# Shaping a minibinder against the chaperone FliS

The target is FliS from Deefgea, a flagellar export chaperone. The site is a mostly helical surface mixing hydrophobic and polar side chains, and a 93-residue minibinder meets it with its first and third helices.

Target sequence: MSATMKRAMAAYGQQSLDVTVMSASPHQLIVLLFEGAIKAANLAKMHLESKNIPAKAQEISRAIAIIEDGLRLSLDKNTGGELAENLDALYEYITRQFFEANVKNDIEKIENNIKLLTELKESWMSIVPTLSEAQKAPPAHAVQHGKA

Starting binder: MKKLFRKMIKTFKKVIEELEKKIKKLPDKGSPEGKKLVEVLKNAKHEFEEMEELMKKYEENGDDEVEQGLMSIAIKVIPKLLALIIALKAANN

Folding the sequences together gives this model.
Amino acid sequence: MSATMKRAMAAYGQQSLDVTVMSASPHQLIVLLFEGAIKAANLAKMHLESKNIPAKAQEISRAIAIIEDGLRLSLDKNTGGELAENLDALYEYITRQFFEANVKNDIEKIENNIKLLTELKESWMSIVPTLSEAQKAPPAHAVQHGKA
Amino acid sequence: MKKLFRKMIKTFKKVIEELEKKIKKLPDKGSPEGKKLVEVLKNAKHEFEEMEELMKKYEENGDDEVEQGLMSIAIKVIPKLLALIIALKAANN
């Protein structure tokens, strides 16, 4: 857990995430990483539209870092097996598209990646309540443990 | 990209078949939790079948719009299958 929390804090900036990240479950931390990557990508799009190329590059690099250091490194290939490997390959595809968009100033690739990340976030959010129900026996203890 | 999607389709098919067998063996299949698992699997199967159909088109010409469609479907299927694996481990306890 602390590795995923550390990555979320690095990606979002510590003050903006301190309370939410410290109390979030591992699955909620993944949602925050998606939101961080999407926010960076939207800022990159905005900067590219205003022709602020340095700021666009900074935000694309942030999106890539969130995906590489947060999402990909948080994958549990022991539990997920080949599915986790497939998800890792999808993250690699998204990262490569951001890299190409950065080099070519390709706004359509940024927009496509925002769509893909949004769909991932929404799919991941749809399963979080199911996982919480599986932990019905004392859920308060699991939440207190996440404060560490 | 064709190689990646072929690997994903092979994995999804294998996992879906394993999940169907496990759900069929559940003693509490009629429970609210069991019915939710069946519904999530049914939705994942429909999306997987769409992916298989779209892959046939992609094999013919490698169209970028078809590639984006395959990616979007894979993104929806993977979390559902992962959620089912996790939930079935909890149900078997």

All structures and outcomes here come from computer prediction, so real binding may differ. Each candidate is made from, and compared with, the baseline: the best design so far. Mutations always refer to the binder.

## The third helix and its neighbours

What does M71V, in helix 3, do to the starting design?

Result: A large predicted gain, and this becomes the baseline. Valine touches target Leu90, Tyr93 and Leu116, just as methionine does. Elsewhere, binder Glu67 now packs against target Tyr93, Ala74 against target Leu90, and Pro79 against target Ile127. The shorter side chain may let the helix settle closer.

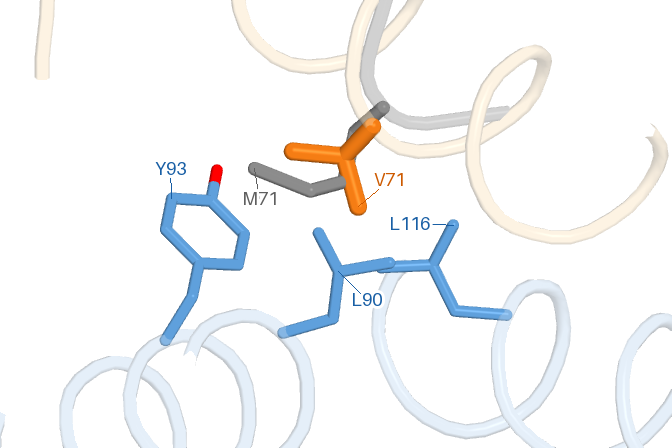
M71V with the old side chain in gray, the new one in orange, and target Leu90, Tyr93 and Leu116 in blue. Throughout, dashed lines are the polar contacts of just the one model drawn; the text goes by what most predictions agree on, which may be fewer bonds.

How does I78F/L82D fare, farther along that helix?

Result: The predicted loss is large, and the baseline stays. Binder Ile78 and Leu82 originally rest against target Asn86 and Leu83, respectively, but the candidate cannot be placed reliably. A bulky ring might crowd the interface, or aspartate might bring charge into hydrophobic surroundings; the pair cannot distinguish these explanations.

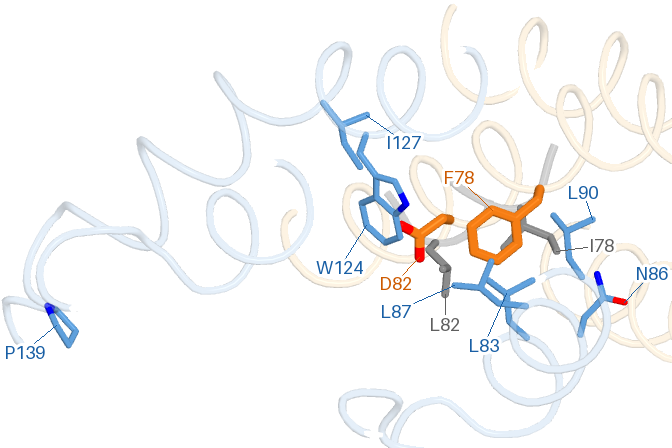
I78F/L82D among target Leu83, Asn86, Leu87, Leu90 and Trp124.

What happens with L4M/Q68L/P79M, spanning helices 1 and 3?

Result: A predicted gain carries all three into the baseline. Binder Met4 keeps leucine's contact with target Ala89. Leu68 trades glutamine's hydrogen bond to target Tyr93 for packing against Asn112 and Leu116. Met79 retains target Ser123 and Trp124 but gives up Ile127, while binder Ser72 loses its hydrogen bond to target Glu119. New hydrophobic packing and removal of a helix-straining proline could both help, though neither is tested alone.

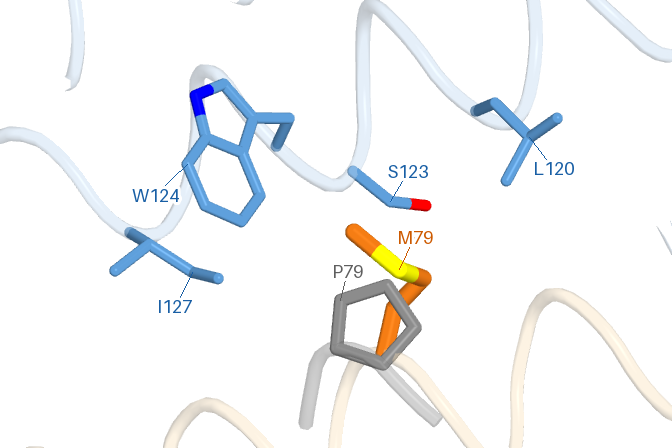
P79M beside target Leu120, Ser123, Trp124 and Ile127.

And M8Q/A83L, again involving both helices?

Result: This is a predicted loss and is dropped. Binder Met8 lies against target Asn86 and Leu90; glutamine hydrogen-bonds to the Asn86 backbone but leaves Leu90. Binder Thr11 also loses its hydrogen bond to target Glu82. Leucine at 83 rests on target Ile127, which alanine only grazes. The new polar bond may be poor compensation for lost hydrophobic packing.

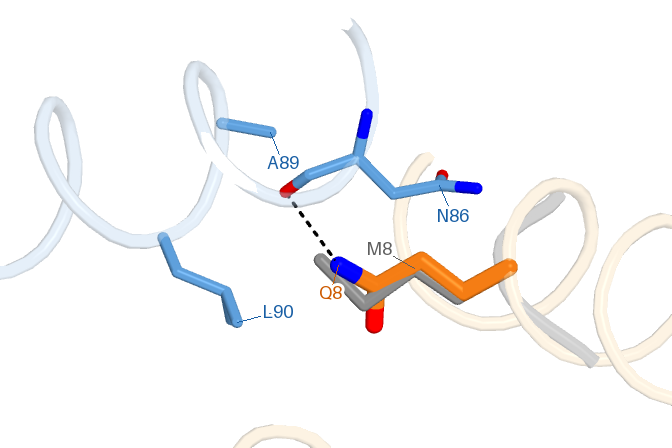
M8Q near target Asn86, Ala89 and Leu90.

Where does A74K/I75E/K89I, all in helix 3, leave the design?

Result: It suffers a large predicted loss, so the baseline holds. In the baseline, binder Ala74 touches target Leu90, Ile75 touches target Leu116, Glu119 and Leu120, and Lys89 has no lasting partner. The candidate has no dependable binding arrangement. Charges placed against leucines are a plausible cause, especially with the new glutamate near the target's own Glu119.

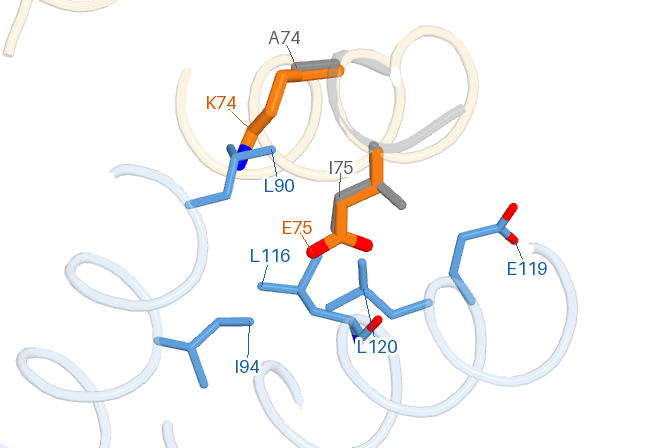
A74K/I75E laid onto the earlier design's pose, with target Leu90, Ile94, Leu116, Glu119 and Leu120.

What about V71A/I75L, a turn apart on the same helix?

Result: The prediction is a large loss, and neither is kept. Binder Ala71 holds target Tyr93 but loses Leu116. Leucine at 75 keeps target Leu116 and Leu120 while exchanging Glu119 for Leu90, and binder Ile78 parts from target Leu83. Leucine branches farther from the backbone than isoleucine, which may alter how the helix sits.

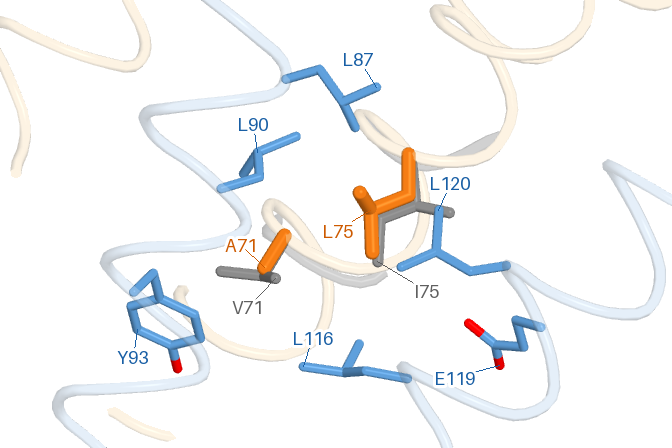
V71A/I75L among target Leu87, Leu90, Tyr93, Leu116, Glu119 and Leu120.

## The flanks and middle of the third helix

How does the interface respond to E67D/L68F/K76R?

Result: With a large predicted loss, which leaves the baseline unchanged. Binder Asp67 no longer holds the contact glutamate makes with target Tyr93. Phe68 adds target Lys115 to leucine's Asn112 and Leu116, and Arg76 meets target Glu119 as lysine does. Aspartate's shorter reach or the ring's bulk could be responsible.

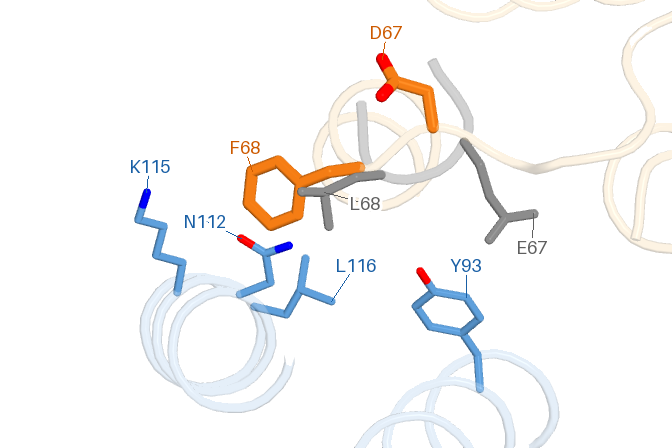
E67D/L68F with target Tyr93, Asn112, Lys115 and Leu116.

What comes of A83L/K89H, toward the helix's end?

Result: Essentially no predicted change, so neither is adopted. Binder Leu83 again makes fuller contact with target Ile127 than alanine does, and position 89 stays off the target with either side chain. Since A83L is tolerated here, M8Q is the likelier cause of the earlier M8Q/A83L loss.

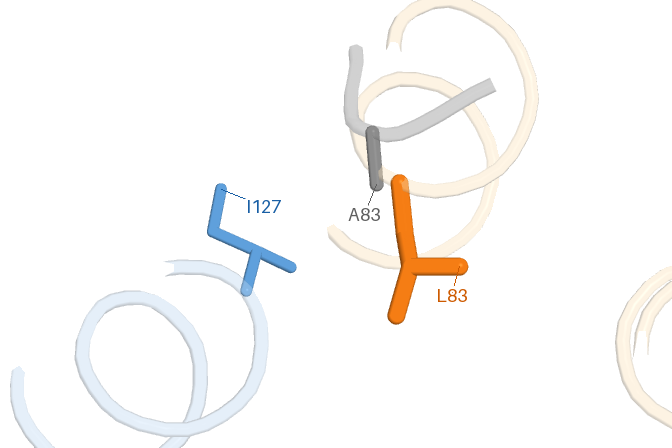
A83L next to target Ile127.

What follows from V71A/N93S, which includes the binder's last residue?

Result: The prediction stays level and the baseline stands. This time binder Ala71 keeps both target Tyr93 and Leu116. The terminal residue has no persistent contact before or after, and binder Thr11 loses its hydrogen bond to target Glu82. Alanine thus seems acceptable at 71, shifting suspicion for the V71A/I75L loss toward I75L or the combination.

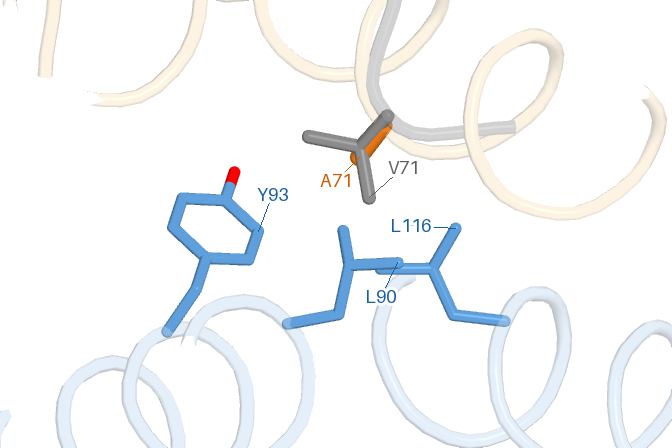
V71A facing target Leu90, Tyr93 and Leu116.

How does E67I/I75L compare?

Result: A predicted loss rules it out. Binder Ile67 preserves glutamate's packing on target Tyr93. Leucine at 75 keeps target Leu120 and picks up Leu90, but abandons Leu116 and Glu119. The loss comes even though binder Ser72 regains its hydrogen bond to target Glu119. Both candidates containing I75L fall behind, suggesting that isoleucine's shape matters, although I75L is never isolated.

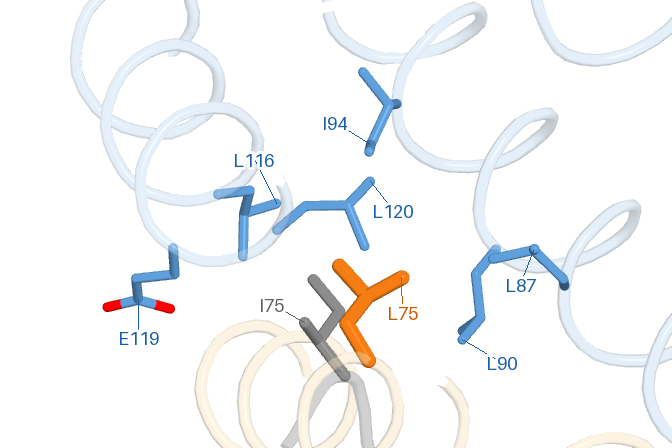
I75L among target Leu87, Leu90, Ile94, Leu116, Glu119 and Leu120.

What is the effect of L68K/A87N, at opposite ends of the helix?

Result: No appreciable change is predicted, and the baseline remains. Binder Lys68 replaces packing on target Asn112 and Leu116 with a salt bridge to Glu108. Position 87 brushes target Thr130 as alanine and Pro129 as asparagine. The charge pair may offset the packing surrendered at 68.

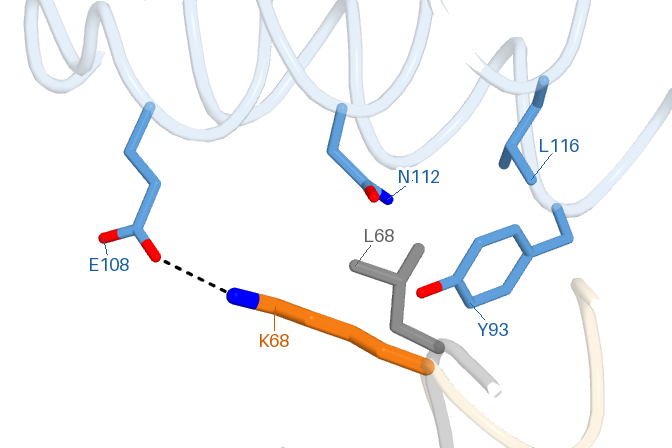
L68K near target Tyr93, Glu108, Asn112 and Leu116.

And K76L/I86L, also in helix 3?

Result: A predicted tie; neither goes forward. Binder Lys76 lies against target Glu119, whereas leucine only skims Ser123. At binder position 86, isoleucine lightly touches target Ile127 and Leu131, and leucine just Ile127. These contacts appear to contribute little.

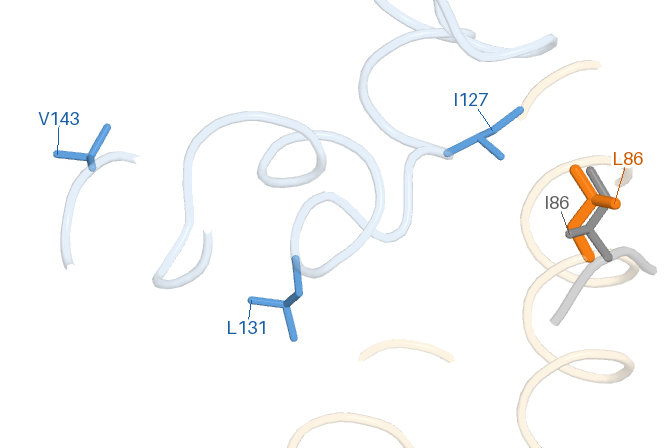
I86L beside target Ile127, Leu131 and Val143.

## Around the target's Asn86 and the rim of the site

What does T11N/I78T do, with a mutation in each contacting helix?

Result: The pair brings a predicted gain and joins the baseline. Binder Asn11 exchanges threonine's hydrogen bond to target Glu82 for bonds to Glu85 and Asn86, while still packing on Glu82. Thr78 keeps target Leu87 but releases isoleucine's contacts with Leu83 and Asn86. Binder Met8 gains a backbone hydrogen bond with target Asn86, and Lys14 and Val15 settle against target Glu82. Asparagine's amide can both donate and accept hydrogen bonds, and the smaller threonine may make room, but the credit cannot be divided.

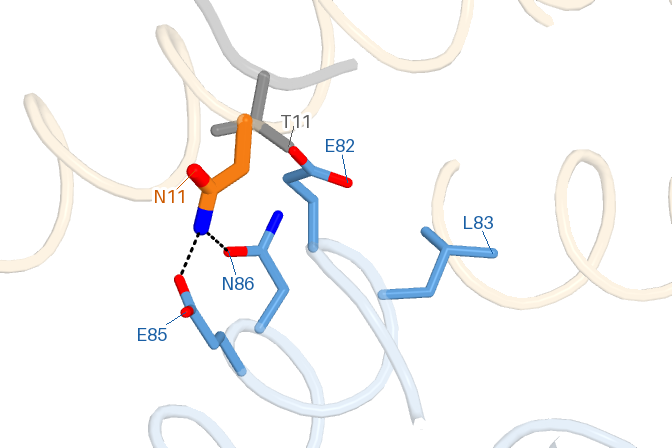
T11N with target Glu82, Leu83, Glu85 and Asn86.

What does A83G do on its own?

Result: The prediction is about the same, so alanine stays. Either residue only grazes target Ile127, and binder Val15 loses its contact with target Glu82. With glycine and leucine both tolerated, side-chain size seems unimportant here.

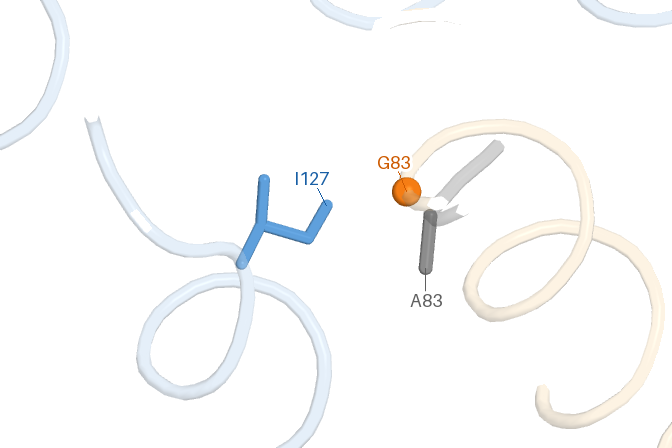
A83G next to target Ile127.

What about E33I/A83G, which brings in helix 2?

Result: The candidate is predicted to match the baseline and is not kept. Binder Ile33 reaches target Ala134 and Ala137, where glutamate has no regular partner. Gly83 brushes target Ile127 and Leu131, and binder Leu68 slips off target Leu116. The added hydrophobic contact brings no evident net benefit.

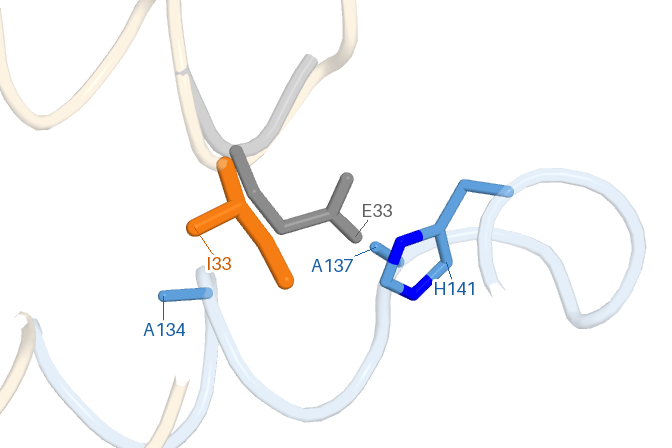
E33I near target Ala134, Ala137 and His141, with the old binder laid onto the new pose.

## What this surface asks of a binder

The best design carries L4M/T11N/Q68L/M71V/I78T/P79M. It shows a large predicted gain over the start, and its interface is modelled with confidence.

Final binder: MKKMFRKMIKNFKKVIEELEKKIKKLPDKGSPEGKKLVEVLKNAKHEFEEMEELMKKYEENGDDEVELGLVSIAIKVTMKLLALIIALKAANN

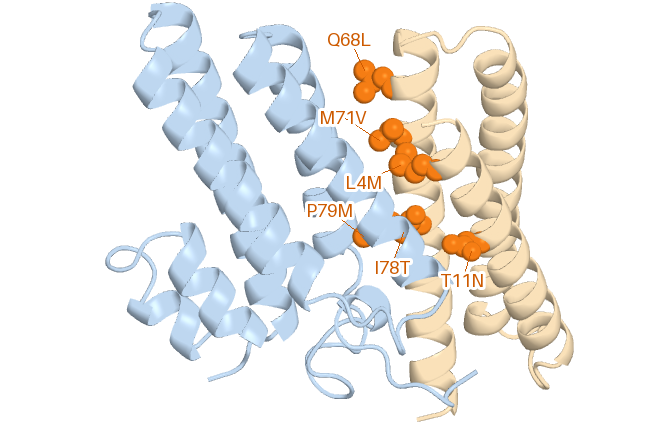
The final complex, with the target pale blue, the binder pale orange, and side chains that differ from the start as orange spheres.

The predictions favor a closely fitted hydrophobic centre against target Leu90, Tyr93, Leu116 and Leu120. On the binder, that means a compact side chain such as valine at 71, isoleucine at 75 and methionine at 8. Met79 and Leu82 extend the packing to target Trp124, while Glu67 reaches target Tyr93.

Around the target's polar Glu82, Glu85 and Asn86, they favor binder Asn11 paired with the small Thr78, with Lys14 forming a salt bridge to Glu82. Binder position 68 accepts leucine or lysine, and positions 83, 86, 87 and 89 appear forgiving of the changes tried.

The predicted losses argue against charges at binder positions 74, 75 and 82, leucine at 75, glutamine at 8, aspartate at 67, and aromatic rings at 68 or 78. All were tried in combinations, so these remain inferences. Extra contacts at the rim show no clear predicted benefit; fit at the centre appears to matter more.